The surface that this antibody covers is helical and mixes greasy side chains with several positively charged ones. It belongs to a HEAT repeat domain-containing protein from a Gemmatimonadota bacterium, and the chain shown may be only one domain of it. HEAT repeats are pairs of helices stacked side by side. Every structure described here is a model, and every verdict on binding was inferred from such models; nothing was measured.

Target: MSRAFIKEDHDEPTPKYQLPDPESSYYKEAAAWALIQGADQGDSRSAELATSYRWGDPTLASCVLSILKEAETSGEDRVAQLARRFLKATRQSESP

The starting binder was an antibody Fv, a heavy and a light variable domain, with each chain numbered sequentially from its first residue.

Starting design: VH: QVQLQQSRAELARPGASVKMSCKASGYTFAGNFMQWVKQRPGQALEWIGYIDMDDGEIKNNQKFKDKATLTADKSSSTAYMQLSSLTSDDSAVYYCAREDFLTEYWGQGTTLTVSS VL: DIVLTQSPAILSVTPGDSVSLSCRASQSVSEALHWYQQRSHESPRLLITYENTLASGIPSRFSGNGSGTDFTLNINSVETEDFGMYFCQQRLGNPYTFGGGTKLEIK

The two are predicted to dock like this:
């Protein structure tokens, strides 16, 4: 018996991004990963809508920096590339 | 190993222009910003601006908008800063710095002296 | 411009002491606060990026903490090569701005 012995019907699709409660202390980290995942799949818009963060939001910078550091250590080149693109975008915000 | 070599010290008269260079050698990283920073003796550092070495995009400190012009030659991995309409307030050491989020490399500085 | 106020201006210590340097921003800079060391006659050197991440090659006796407007650089067991100037920088607002510095000197 697979984990699917409780069958999901067609009116509740699996969420594209696995996000905790927005009040969770883990939400920013999960949102940063969801934004990286969406960009990797060519669908940044869906990740922005799901997380309520825009690509390059500076408040995620430390989370994305941690993703970059881990990706470089583990040789995840695509993740590292996307993390650098996010961090670059945090520097392109306009001055007041 | 990345190294930044800046051009030699400059002596200029008020009203002149100078163009400094900052040549990067070693590995090239995508998304790198070349920053420029001013330091007068005994004073804090002032950020002038940056140029993106990949696509040429520039962000300037408005204080330096009409003073400093940032350019880059990607094929030679060289950034340039031209300072115009020099005054004695422009006398300082000017640094270039190449940022890559987890690392940062600084040139040795170029001293500019503006005197009559 | 976002003003960064560093304190104290001068900190006199004996090698082996542990110290904390303060940086206060005039408005929130989120996590975009960085720390630099500048020894006499040298270029600045990045120590800490994004408030608490060690830059590559920086010894673990350096650490950073804080958020928003109040930031601290910690140096556990100061070594003789640590004497010099320390600057904070914010990279959220345009222009990027530096603090006035703290001089760490031998007592």
């Amino acid at each position: 018996m697979s984990r699917a012995f409780i069958k999901e019907d067609h009116d509740e699709p699996t969420p594209k991004y696995q996000l905790p409660d927005p009040e969770s202390s883990y939400y920013k980290e999960a949102a940063a990963w969801a934004l990286i995942q969406g960009a990797d799949q060519g669908d940044s818009r869906s990740a922005e809508l799901a997380t309520s963060y825009r690509w390059g939001d500076p408040t995620l910078a430390s989370c994305v920096l941690s993703i970059l550091k881990e990706a470089e250590t583990s040789g995840e080149d695509r993740v590292a590339q996307l993390a650098r693109r996010f961090l670059k975008a945090t520097r392109q915000s306009e001055s007041p | 190993q990345v190294q930044l070599q800046q051009s030699r010290a400059e002596l200029a008269r008020p009203g002149a222009s100078v163009k400094m260079s900052c040549k990067a050698s070693g590995y090239t990283f995508a998304g790198n910003f070349m920053q420029w920073v001013k330091q007068r003796p005994g004073q804090a550092l002032e950020w002038i601006g940056y140029i993106d070495m990949d696509d040429g995009e520039i962000k300037n400190n408005q204080k330096f908008k009409d003073k400093a012009t940032l350019t880059a030659d990607k094929s030679s991995s060289t950034a340039y800063m031209q300072l115009s309409s020099l005054t004695s307030d422009d006398s300082a050491v000017y640094y270039c710095a190449r940022e890559d989020f987890l690392t940062e490399y600084w040139g040795q500085g170029t001293t500019l002296t503006v005197s009559s | 411009d976002i003003v960064l106020t560093q304190s104290p201006a001068i900190l006199s210590v004996t090698p082996g002491d542990s110290v904390s340097l303060s940086c206060r921003a005039s408005q929130s800079v989120s996590e975009a606060l960085h720390w630099y060391q500048q020894r006499s006659h040298e270029s600045p050197r990045l120590l800490i990026t994004y408030e608490n991440t060690l830059a590559s090659g920086i010894p673990s006796r350096f650490s950073g903490n804080g958020s928003g407007t109040d930031f601290t650089l910690n140096i556990n067991s100061v070594e003789t090569e640590d004497f010099g100037m320390y600057f904070c920088q914010q990279r959220l607002g345009n222009p990027y701005t530096f603090g006035g510095g703290t001089k760490l000197e031998i007592k």

The heavy chain sat largely over the target's basic residues. Its D52 and D55 formed salt bridges with target K88, E99 with R91, and D100 with R84. F33 and F101 lay across K88 and R91, F101 also reached L87, and L102 settled against L65, L68 and K69. The light chain covered the neighboring helical stretch: Y50 rested on A61 and L65 and hydrogen-bonded to R91, T53 touched L65, E31 hydrogen-bonded to S62, and L92 met P58. One awkward feature was light R91, which sat close to the target's own R91, positive against positive.

The first design carried S30G in CDR-L1 of the light chain, and predicted binding was about unchanged, so the template stayed as it was. S30 had only grazed target P58 and T59, and G30 had no lasting contact. Removing so small a side chain probably cost little because it had contributed little.

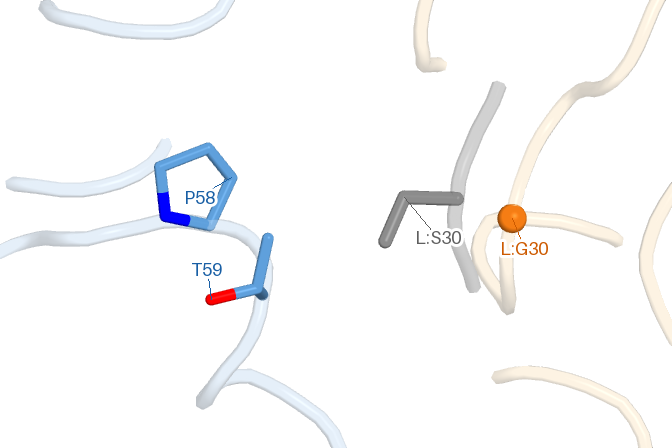
Light S30G near target P58 and T59, with the old side chain in gray, the new one in orange and the target's residues in blue. Throughout, dashed lines are the polar contacts of just the one model drawn; the discussion ignores those that don't recur across predictions.

Next came D55E in CDR-H2 of the heavy chain, which ranked level with the template and was not carried forward. D55 had paired with target K88, and E55 kept that salt bridge. The two side chains share a negative charge and differ by one carbon in length, which probably explains why the exchange was tolerated.

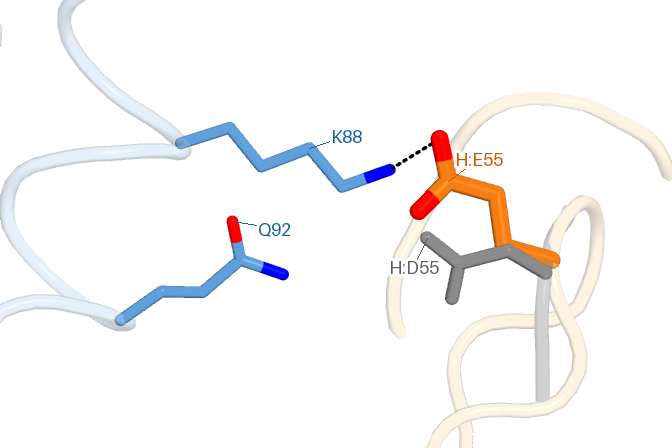
Heavy D55E beside target K88 and Q92.

T53H, in CDR-L2 of the light chain, was predicted to improve binding and became part of the template. T53 had touched only target L65. H53 hydrogen-bonded to both the side chain and the backbone of S62, and lay against S62, L65 and S66. Light E31 lost its hydrogen bond to the S62 side chain in the process. A larger side chain, able to hydrogen-bond and still cover a greasy neighbor, plausibly suited this mixed patch better.

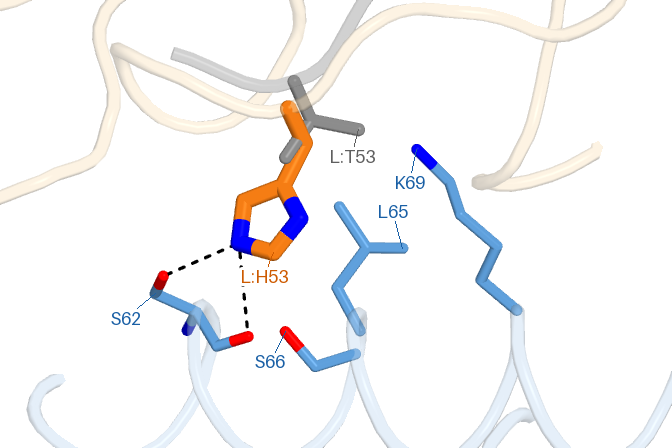
Light T53H over target S62, L65, S66 and K69.

With H53 in place, Y50F in CDR-L2 of the light chain was predicted to impair binding, and the template kept Y50. F50 still covered target A61 and L65, but the hydrogen bond to R91 was gone. Since this edit removes only a hydroxyl, the loss of that polar contact is the likeliest reason, although heavy L102 also lost its contact with E72.

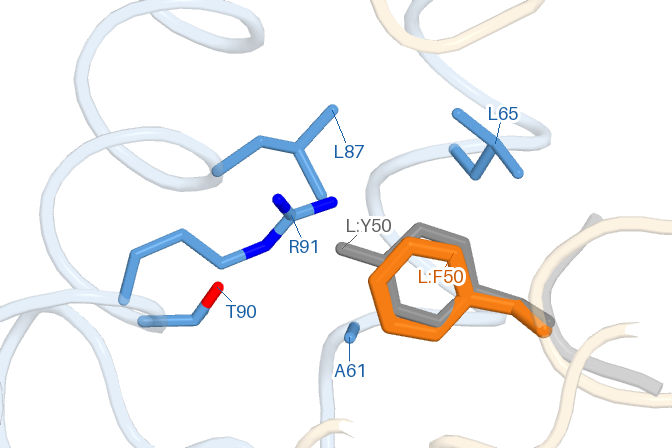
Light Y50F among target A61, L65, L87, T90 and R91.

The same position was then cut back further with Y50A, and this design too was predicted to bind worse; Y50 stayed. A50 merely brushed target L65, giving up both the cover over A61 and the hydrogen bond to R91. New hydrogen bonds from light H53 to S66 and from light Y96 to R91 did not make up the difference. The small side chain probably left too much of the greasy surface uncovered.

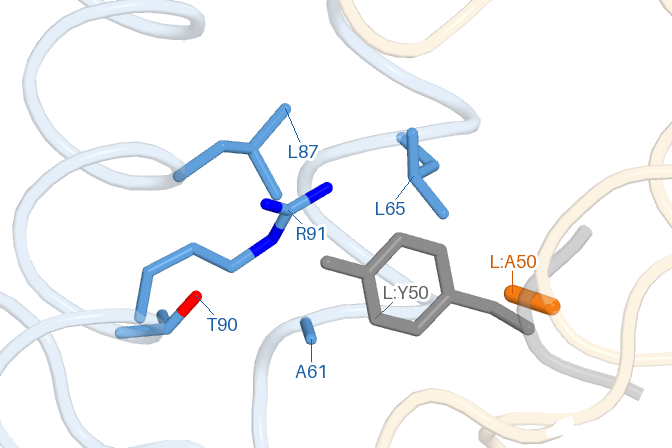
Light Y50A among target A61, L65, L87, T90 and R91.

E57T, in CDR-H2 of the heavy chain, was predicted to be neutral, and the template did not change. E57 had hydrogen-bonded to target Q92, while T57 made no lasting contact. That single hydrogen bond to an uncharged residue seems to have been worth little in the prediction.

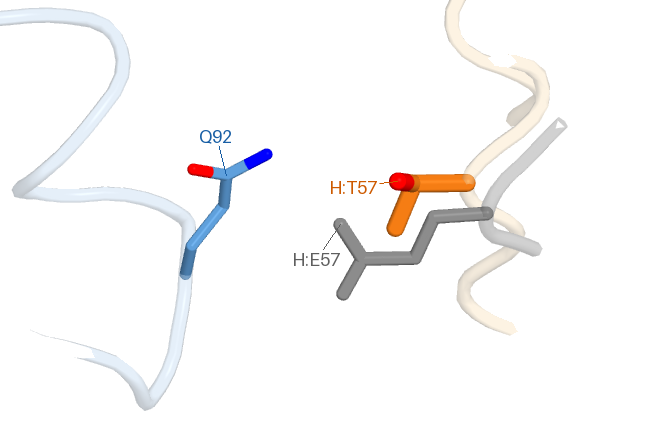
Heavy E57T near target Q92.

For F101L, in CDR-H3 of the heavy chain, the modelled interface deteriorated badly, and F101 was retained. F101 had lain against target L87 and K88. L101 touched L68, R84 and L87 instead, and the adjacent L102 lost its contacts with L68 and E72. Leucine is greasy but smaller and not aromatic, so it probably could not replace the broad, flat ring.

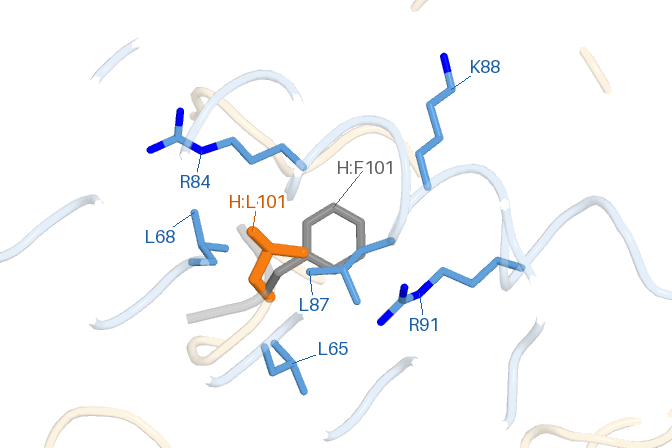
Heavy F101L among target L65, L68, R84, L87, K88 and R91.

T103Y, also in CDR-H3 of the heavy chain, was predicted to bind better and joined the template. The contacts explain this only in part. T103 had no lasting contact with the target, and Y103 did little more than graze E72. Light E31 gained a hydrogen bond to the backbone of A61 and contact with S62, but whether those changes drove the result is unclear.

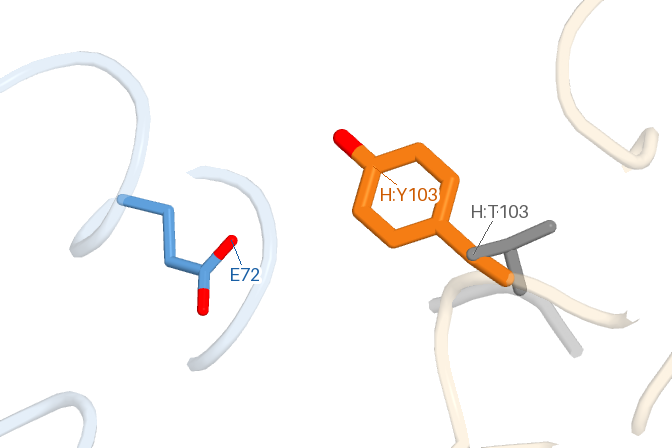
Heavy T103Y near target E72.

N94L, in CDR-L3 of the light chain, left predicted binding about where it was, and the template kept N94. Neither side chain had a lasting contact with the target, which fits the flat result. Heavy K59 lost its hydrogen bond to the backbone of R91, with no visible penalty.

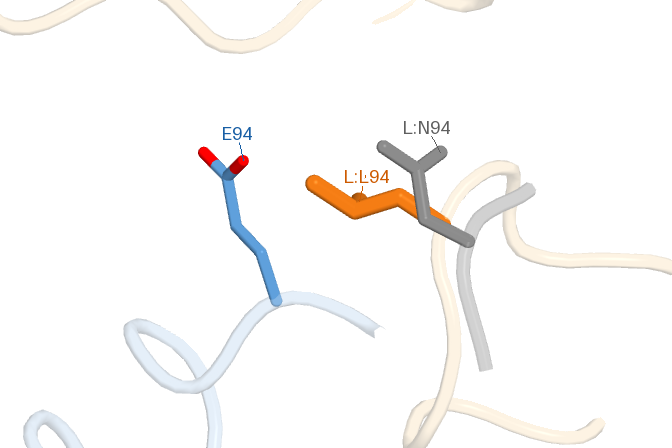
Light N94L near target E94.

D100E, in CDR-H3 of the heavy chain, was predicted to be harmful and was left out. D100 had held target R84 with a salt bridge, contact along its side chain and a hydrogen bond from its own backbone. E100 kept the negative charge but lost all of these, and heavy D55 lost its salt bridge with K88 as well. The extra length probably did not fit here, though it had been tolerated at heavy position 55.

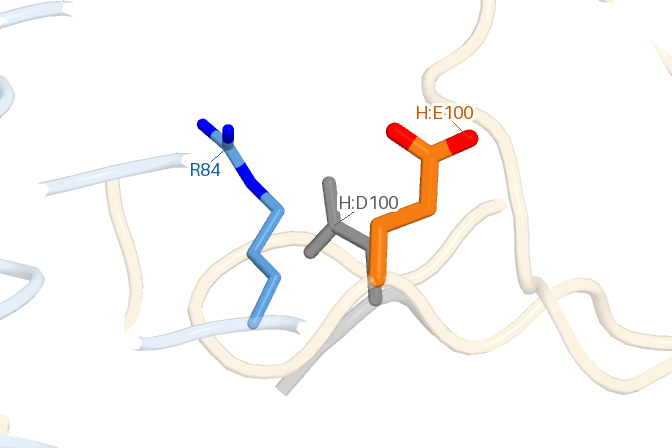
Heavy D100E beside target R84.

F33Y, in CDR-H1 of the heavy chain, ranked on a par with the template, which kept F33. F33 had lain against target K88 and R91, and Y33 kept only the contact with R91. The aromatic ring was preserved, which may be what mattered most, and the added hydroxyl made no hydrogen bond to the target in the model.

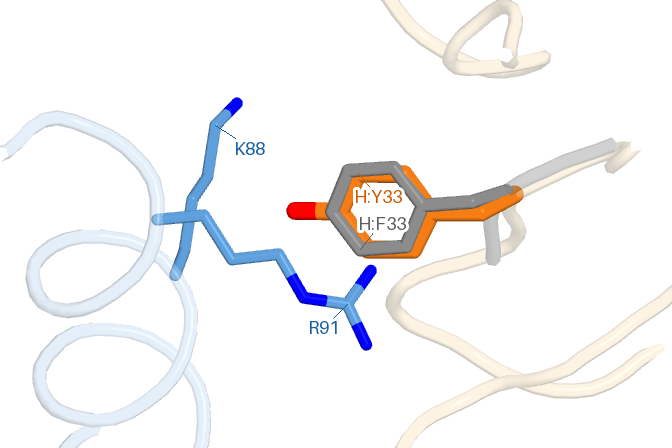
Heavy F33Y beside target K88 and R91.

F29Q, in the same loop of the heavy chain, made no clear difference to predicted binding, and F29 stayed. Neither residue had a lasting contact with the target, so even a change from greasy to polar had little to disturb at the interface.

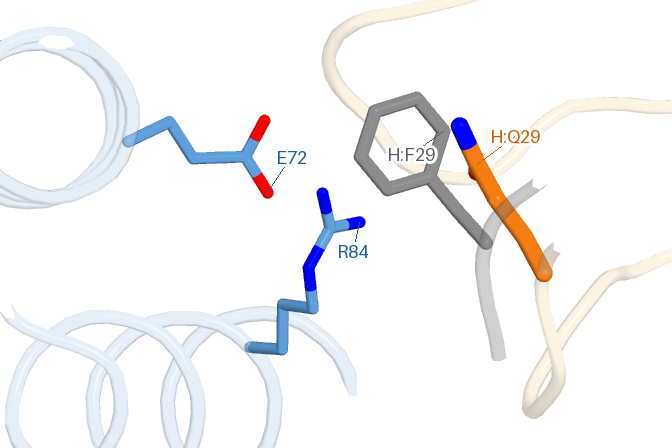
Heavy F29Q near target E72 and R84.

S30L returned to the CDR-L1 position where glycine had been tried on the light chain. It was predicted to be helpful and entered the template. S30 had only skimmed target P58 and T59, whereas L30 lay firmly against both. Light E31 lost its hydrogen bonds to the backbones of A61 and S62, yet the design still ranked better, so the added greasy contact probably outweighed them.

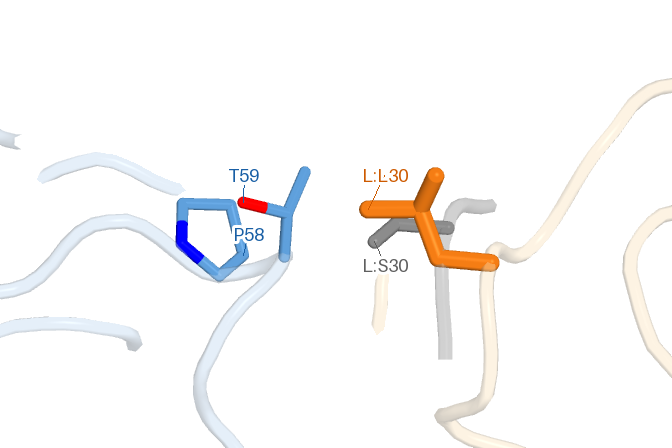
Light S30L against target P58 and T59.

F33Y in the heavy chain was then tested again, now alongside L30, and once more the prediction barely moved; F33 remained. As before, the tyrosine kept its contact with target R91 and lost the one with K88. The repeat suggests that either aromatic residue serves at this position.

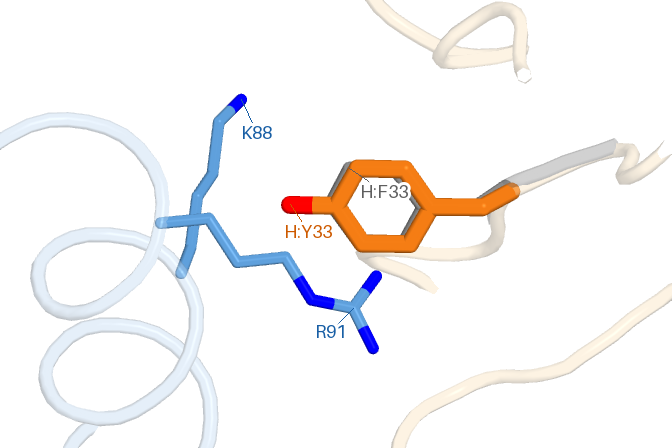
Heavy F33Y, in the updated template, beside target K88 and R91.

Y103F, in CDR-H3 of the heavy chain, was predicted to be harmless but brought no gain, so Y103 was kept. Y103 had grazed target E72 and R84, while F103 lay more steadily against E72. The tyrosine's hydroxyl therefore seems dispensable here.

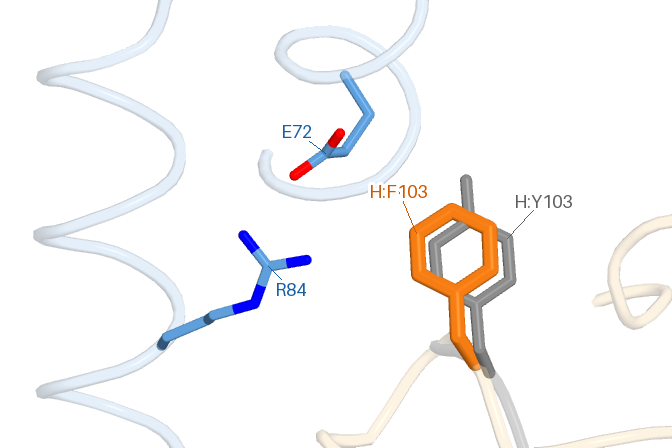
Heavy Y103F near target E72 and R84.

Y96K, in CDR-L3 of the light chain, was predicted to bind far worse, and the template kept Y96. Y96 had lightly touched target R91 and E94. K96 placed a positive charge close to positively charged R91, and that repulsion is the likely cause. The nearby negative charge of E94 evidently did not rescue it.

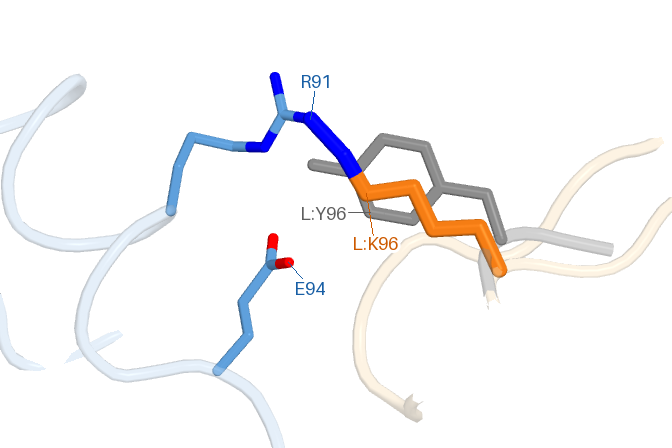
Light Y96K beside target R91 and E94.

D55L, in CDR-H2 of the heavy chain, was predicted to weaken binding, and D55 was retained. The salt bridge with target K88 disappeared, leaving L55 just skimming that residue, and heavy F101 lost its contact with R91. A greasy side chain cannot pair with a lysine's charge, whereas glutamate at this position had done so at no predicted cost.

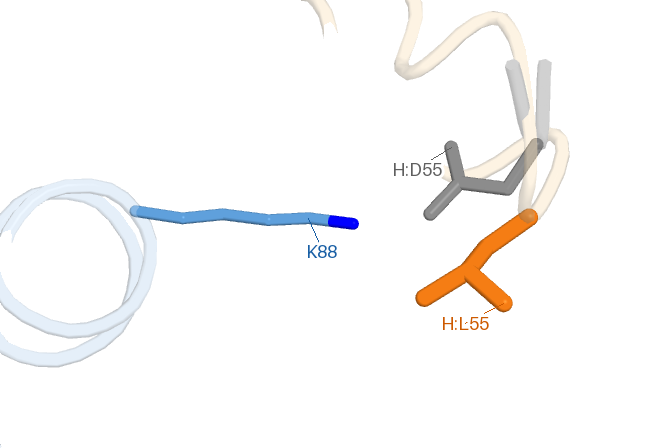
Heavy D55L beside target K88.

The best design overall therefore carried three edits to the start: T53H and S30L in the light chain and T103Y in the heavy chain. It was predicted to bind far better than the starting design, with a confidently modelled interface.

Final design: VH: QVQLQQSRAELARPGASVKMSCKASGYTFAGNFMQWVKQRPGQALEWIGYIDMDDGEIKNNQKFKDKATLTADKSSSTAYMQLSSLTSDDSAVYYCAREDFLYEYWGQGTTLTVSS VL: DIVLTQSPAILSVTPGDSVSLSCRASQSVLEALHWYQQRSHESPRLLITYENHLASGIPSRFSGNGSGTDFTLNINSVETEDFGMYFCQQRLGNPYTFGGGTKLEIK

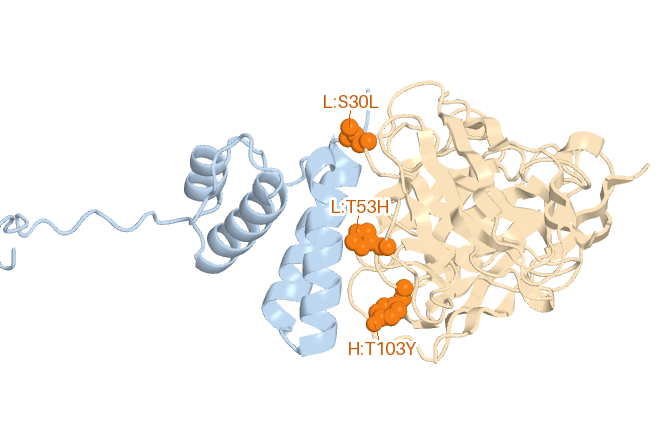
The whole final complex, with the target in pale blue, the binder in pale orange and the side chains that differ from the start as orange spheres.

Taken together, the predictions favor a binder that answers this target's basic residues with acids and covers its greasy ones with well-sized side chains. On the heavy chain, position 55 needs a negative charge for target K88, and aspartate or glutamate will do. Position 100 is stricter: aspartate suited R84 and glutamate did not. Position 101 wants phenylalanine rather than leucine, and position 33 accepts phenylalanine or tyrosine. At position 103 either aromatic ranked above threonine, for reasons the contacts leave partly open. Heavy D52 and E99 also form salt bridges, with K88 and R91, but were never varied.

On the light chain, leucine at position 30 is favored for covering P58 and T59, and histidine at position 53 for joining S62, L65 and S66. Tyrosine at position 50 outranked both phenylalanine and alanine. Its hydrogen bond to R91 is absent from the final model's contacts, however, so that part of the explanation remains tentative. Heavy positions 29 and 57 and light position 94 tolerated the edits tried and look like poor places to seek gains.

Above all, the predictions warn against adding positive charge near target R91, as lysine at light position 96 did. Light R91 already sits close to that residue and was never varied, which makes it a reasonable position to test next.